Client: The target is a phosphoesterase from Bacillaceae.

Target sequence: MKILVLSDTHGWKEELVSFLNPLRSQVDLILHAGDSELAEDTNALMDVKTVAGNCDVFASFPSEEILDLGKHRIQLTHGHYEGVKSSLSELVRKAQDNGASIAIYGHTHIPKVQRVDNVITINPGSLRLPKGPFEGSYCMIELSEDKISIDYFTMNGSPIEELQARF

Starting binder sequence: QSSAEVLALAQRLAEQSPDPRIRGFYASQLVAHAGRGDEDAEQEVQRRLGSDEPVRLYWRQYQRYPGELQENLREEEEAFLRQRRARQ

Predicted complex (target, then binder):
């Protein structure tokens, strides 16, 4: 199973359509970790599972999604309520309470994969407003029964090899 | 718009709408003002801790990570004003 993950696109609409369209046929699922600043019925987010970030004030996105994908349970949340700019501890505790082994978040605009206790935490970064040393980014998660692979790419599809992770 | 005017506007919108995101925005404004020393806002936050989940979540974050909360709430206010203007 191949999952495209992006976040923190902050109002990109036509840009997001153009970015996603060539990738839609290559993946089984598309997740957006919040701060899209778009309406819930926008064409740009068609067939995208999207949660509300702290900048999604008027749209009716859920605050979290729990996804059961074979042997894997994924928690999708933006992370602003959990204080992820300061610590991953509340994000991880919430994932543990939900029985999730994977926690996808956004908010920091910094791409990062880190295992904390029994939870793999994944932030795709931001395509539009990257922070830290990396360009605008997204990630691809490949799930199998016994493997989790995470690869990061710049907006033009160039791999960011130092961010890749295997579990 | 001043911070006090934004708080007053958020309160009026939340009184007129059942939309949980508008009510969540009001919660963020209450906590932001309470964190800046507004005694009336803090009293309202305390009154709502038992019944208003966004207030409870933001107040807990403020107690633990006050700097991060202040930045998040500033971002929310900027987004609210931007999105409200676009809806007019």

Consultant: Every structure and effect here is a computed prediction, with no lab measurement behind it.

Client: The first round is Glu75Val, in helix 5 of the binder. The glutamate forms a salt bridge with the target's Lys85. What happens?

Consultant: Predicted affinity falls. Valine only grazes target Cys55, and binder Glu68 loses a hydrogen bond to target Ser86. The likely cost is the charge pair, which a short nonpolar side chain cannot replace.

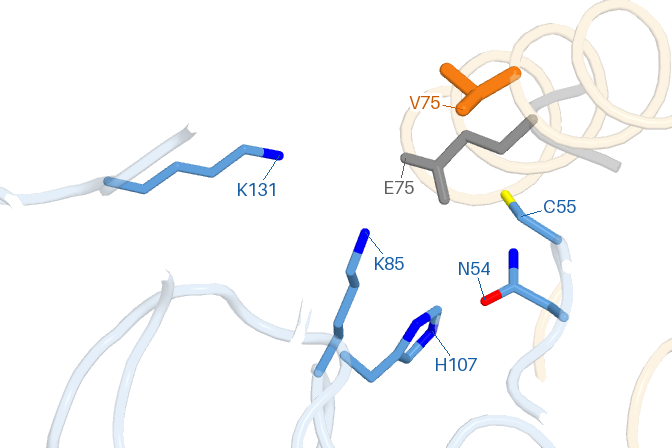
Glu75Val near target Cys55 and Lys85, with the old side chain gray, the new one orange and target residues blue. These views use one predicted model apiece and draw its polar contacts as dashes; a bond that most other predictions lack is treated as absent in the text.

Client: What about Ile22Leu, in helix 2? The isoleucine rests against target Phe58.

Consultant: Predicted binding is essentially unchanged, so the parent sequence keeps isoleucine. Leucine makes light contact with target Val57 and Phe58, and its similar size and nonpolar character probably let it stand in.

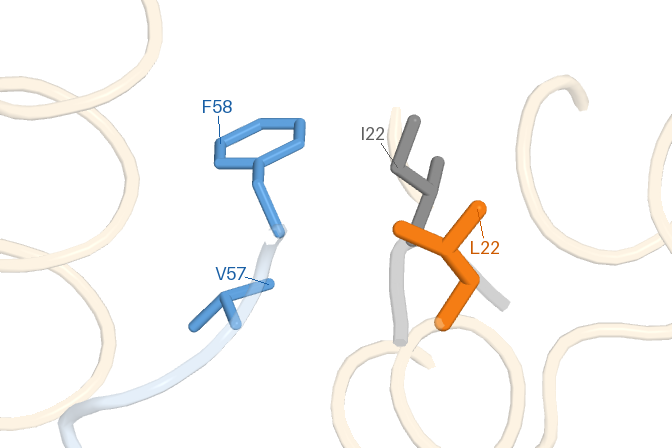
Ile22Leu beside target Val57 and Phe58.

Client: Next is Glu68Lys, in helix 5. The glutamate lies against target Gly83 and Lys85, and hydrogen-bonds to the backbone of Lys85 and Ser86 and to the Ser86 side chain.

Consultant: The calculation strongly disfavors it and finds no reliable bound arrangement. Presumably this part of the target needs a hydrogen-bond acceptor, whereas lysine offers a donor and brings positive charge toward the target's Lys85.

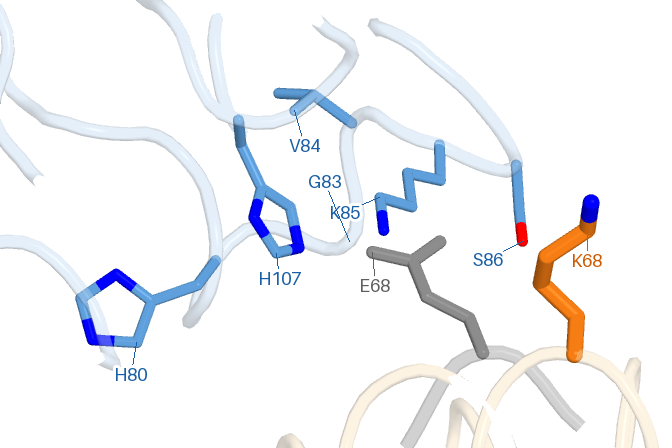
Glu68Lys with target Gly83, Lys85 and Ser86.

Client: Back at the binder's salt bridge to target Lys85, how does Glu75Arg fare?

Consultant: It is predicted to weaken binding greatly, and the binder cannot be placed with confidence. Removing the negative charge hurts and reversing it hurts more, which suggests repulsion from Lys85, though arginine's bulk may contribute.

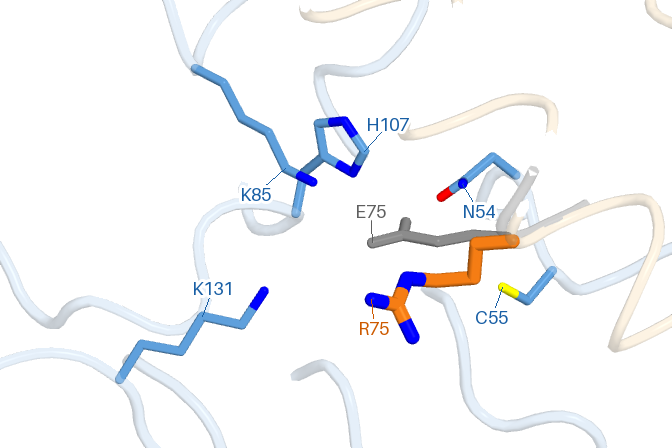
Glu75Arg, laid onto the parent sequence's pose, near target Cys55, Lys85 and His107.

Client: And Tyr58Asp, in helix 4, where the tyrosine leans on target Tyr81?

Consultant: Predicted affinity falls steeply, leaving no trustworthy complex to inspect. A small, charged aspartate is probably a poor substitute for a broad ring against an aromatic neighbor. The starting design remains the parent sequence.

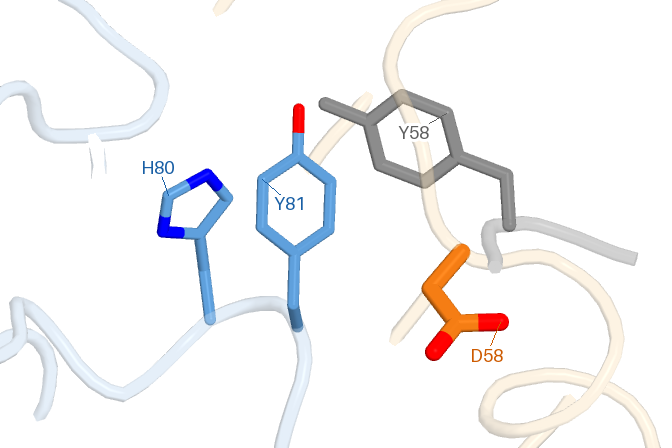
Tyr58Asp beside target His80 and Tyr81.

Client: In the same helix, Gln61 hydrogen-bonds to the backbone of target His80 and Tyr81 and sits against Gly83. What does Gln61Leu do?

Consultant: Predicted affinity rises sharply, and this becomes the parent sequence. Leucine only brushes those three residues, while binder Glu71 gains a salt bridge to target Lys85. Such light contact hardly explains so large a gain. Perhaps leucine is easier to shield from water than a polar amide.

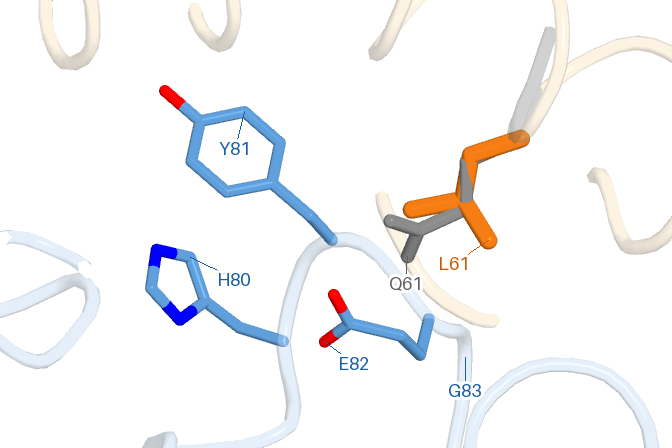
Gln61Leu with target His80, Tyr81 and Gly83.

Client: The next swap is Glu76Tyr, in helix 5. The glutamate now touches target Asn54 and hydrogen-bonds to it.

Consultant: That is disfavored by the calculation. Tyrosine lies against target Val57 instead, and that valine gains contact with binder Gln83 while losing it with binder Phe25. The new packing apparently fails to repay the lost hydrogen bond.

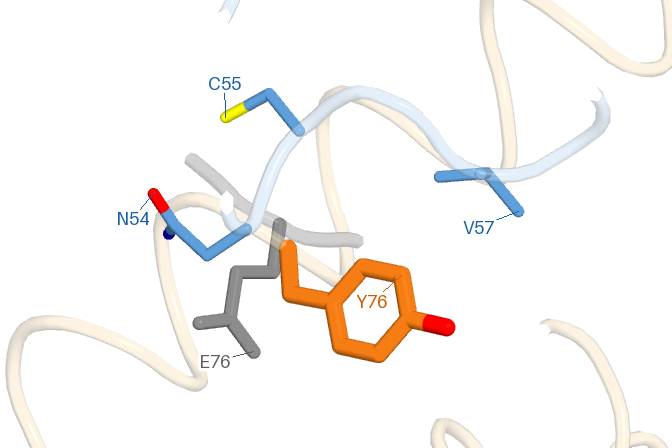
Glu76Tyr near target Asn54, Cys55 and Val57.

Client: How about Arg21Ile, in helix 2? The arginine contacts target Ala52 and hydrogen-bonds to the backbone of Phe61.

Consultant: The calculation is indifferent, so arginine stays. Isoleucine meets target Ala52 and Val57, and binder Gln83 picks up contact with target Glu37. Added packing may roughly offset the missing hydrogen bond.

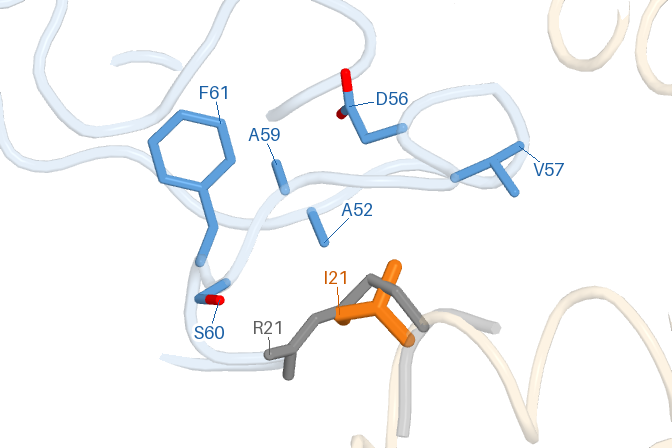
Arg21Ile among target Ala52, Val57 and Phe61.

Client: Phe80, in helix 5, covers target Val57 and Phe58. What comes of Phe80Val?

Consultant: Binding is predicted to weaken. Valine reaches both residues, but probably buries less of them than the ring does. Binder Asn72 gains hydrogen bonds with target Asn54 and His80, while binder Tyr65 leaves target Ser87 and binder Gln83 loses its bond to the target's Val57 backbone.

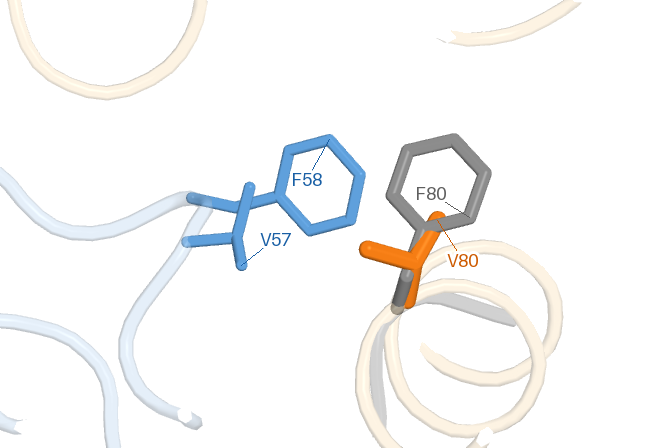
Phe80Val against target Val57 and Phe58.

Client: Then Tyr65His, in the loop between helices 4 and 5. The tyrosine lies across target Ser86 and Ser87.

Consultant: This swap is favored by the calculation and joins Leu61 in the parent sequence. Histidine keeps only the Ser86 contact. Binder Gln83 gains contact with target Glu37, and binder Glu71 loses its bridge to target Lys85. A smaller polar ring may suit the serines, though the contacts give no clear explanation.

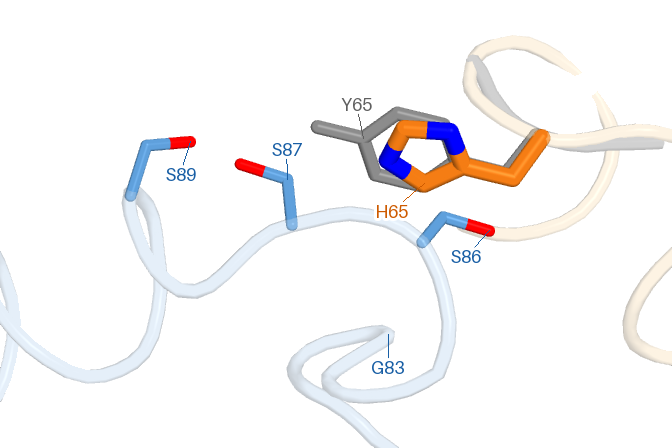
Tyr65His beside target Ser86 and Ser87.

Client: What about Leu57Phe, in helix 4? The leucine sits against target Tyr81.

Consultant: Predicted affinity falls a long way. Phenylalanine still meets Tyr81, and binder His65 and Glu68 gain contacts with target Gly83 and His107, respectively. But binder Arg21 comes away from target Ala52 and Val57, and binder Ile22 loses its backbone hydrogen bond to Val57. The larger ring may shift the binder enough to loosen helix 2.

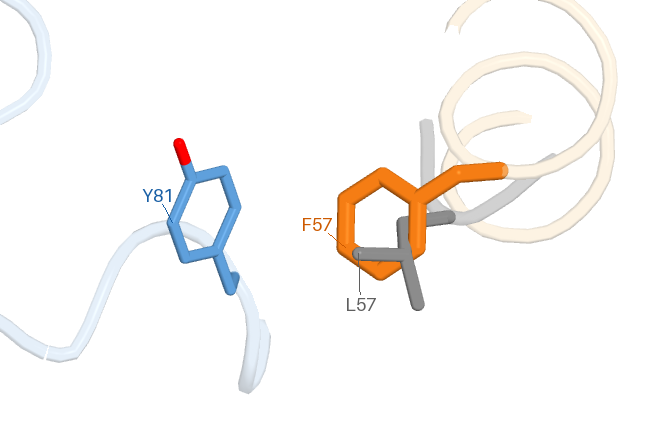
Leu57Phe next to target Tyr81.

Client: This round is Glu76Leu, again replacing the glutamate that touches and hydrogen-bonds to target Asn54.

Consultant: The calculation disfavors it. Leucine nestles against target Asn54 and Cys55, binder Leu13 reaches target Phe58, and binder Gln83 parts from target Glu37. Neither tyrosine nor leucine keeps the hydrogen bond to Asn54, which suggests it matters more than extra packing.

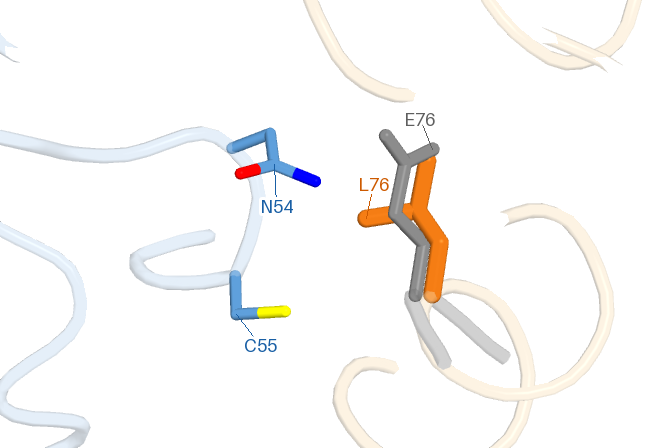
Glu76Leu with target Asn54 and Cys55.

Client: And Asn72Arg, in helix 5? The asparagine currently hydrogen-bonds to target Lys85.

Consultant: Predicted affinity holds about level, and the swap is not kept. Arginine contacts target Asn54 and His107, hydrogen-bonding to His107 and the His80 backbone. Binder Leu13 and Arg21 also gain contacts, but binder Ile22 loses its bond to target Val57, and binder Glu68 loses its contact with target Gly83 and a bond to Ser86. The gains and losses seem to cancel.

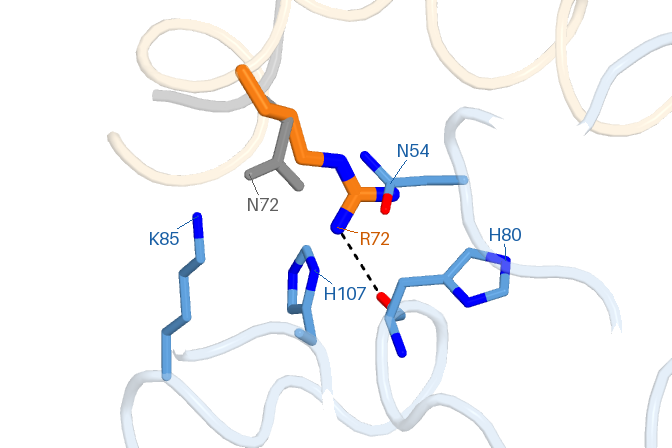
Asn72Arg among target Asn54, His80, Lys85 and His107.

Client: Binder Leu61 only skims target His80, Tyr81 and Gly83. How does Leu61Met do?

Consultant: It is predicted to weaken binding substantially. Methionine settles against Gly83, which does little to explain the drop. Since leucine beats both glutamine and methionine, its shorter, branched shape may matter more than nonpolar character alone.

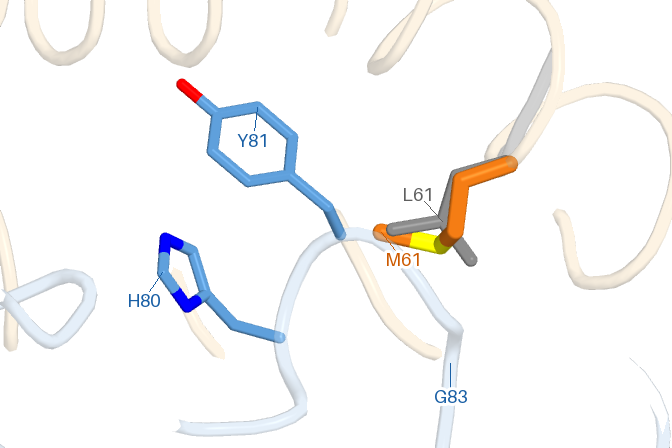
Leu61Met near target His80, Tyr81 and Gly83.

Client: What of Arg21Asn? The arginine now touches target Ala52 and Val57 and hydrogen-bonds to the Phe61 backbone.

Consultant: Predicted affinity rises, so Asn21 enters the parent sequence. It hydrogen-bonds to the backbone of target Ala59 and Phe61, and binder Leu13 gains contact with target Phe58. A short amide plausibly fits this loop's backbone better than a long, flexible arginine, making bonds that isoleucine's side chain cannot.

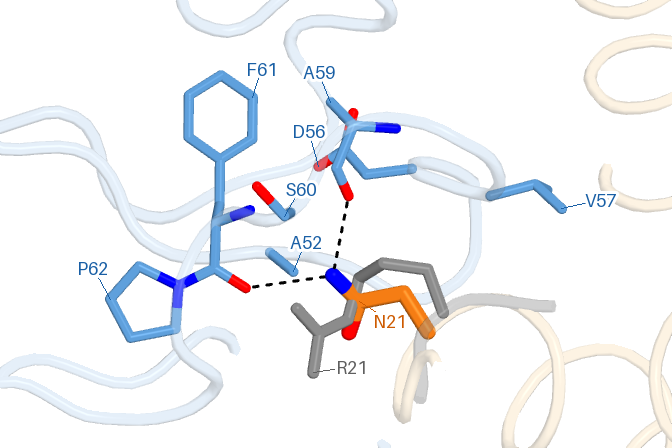
Arg21Asn with target Ala52, Val57, Ala59 and Phe61.

Client: Now Gln83His, in helix 5. The glutamine lies against target Glu37 and Phe58 and hydrogen-bonds to the backbone of Cys55 and Val57.

Consultant: That swap is disfavored by the calculation. Histidine still touches Glu37 and Phe58 and adds a hydrogen bond to Glu37, while binder Asn21, Glu68 and Asn72 gain contacts. However, the bonds to the Cys55 and Val57 backbone disappear, and they are probably worth more.

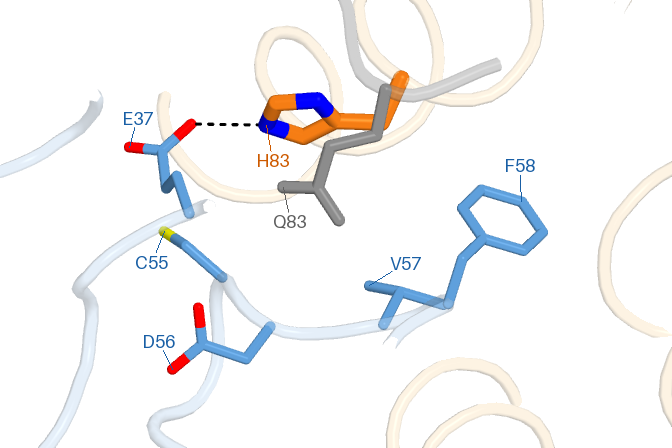
Gln83His among target Glu37, Cys55, Val57 and Phe58.

Client: Which design comes out best overall?

Consultant: The one carrying Arg21Asn/Gln61Leu/Tyr65His. It is predicted to bind far more strongly than the start, with a confidently modelled interface.

Final sequence: QSSAEVLALAQRLAEQSPDPNIRGFYASQLVAHAGRGDEDAEQEVQRRLGSDEPVRLYWRLYQRHPGELQENLREEEEAFLRQRRARQ

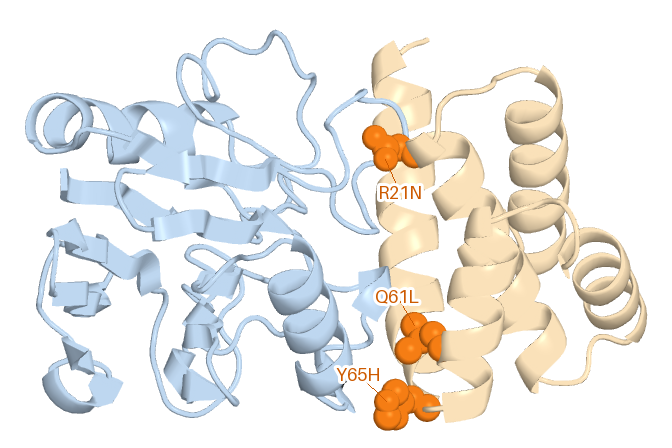
The whole final complex, with the target pale blue, the binder pale orange and the Arg21Asn/Gln61Leu/Tyr65His side chains as orange spheres.

Client: So what does this target want from a binder?

Consultant: The predictions favor nonpolar cover for two patches. Target Val57 and Phe58 are surrounded by binder Leu13, Ile22, Phe25 and Phe80, with phenylalanine preferred over valine at 80 and leucine tolerated at 22. Target Tyr81 is met by binder Leu57 and Tyr58. Nearby, leucine is clearly preferred at binder position 61, despite its sparse contacts.

Around those patches, the predictions favor well-fitted polar groups: the amides of binder Asn21 and Gln83 for the target's loop backbone, histidine at 65 beside target Ser86, and glutamates at 68 for target Lys85 and Ser86 and at 76 for target Asn54. Glutamate is also preferred at 75, although in the final model it touches target Cys55 and sits near the like-charged Asp35, so its early salt bridge may not be the whole reason. Binder Arg60 and Arg64 pair with target Glu90, and binder Arg82 with target Glu37, but no swap tests them.

The calculation argues against positive charge at binder positions 68 and 75, valine at 75, aspartate at 58, phenylalanine at 57, methionine at 61, and giving up the existing hydrogen bonds at 76 or 83 for other contacts. On this surface, extra contacts alone are a poor guide to predicted affinity.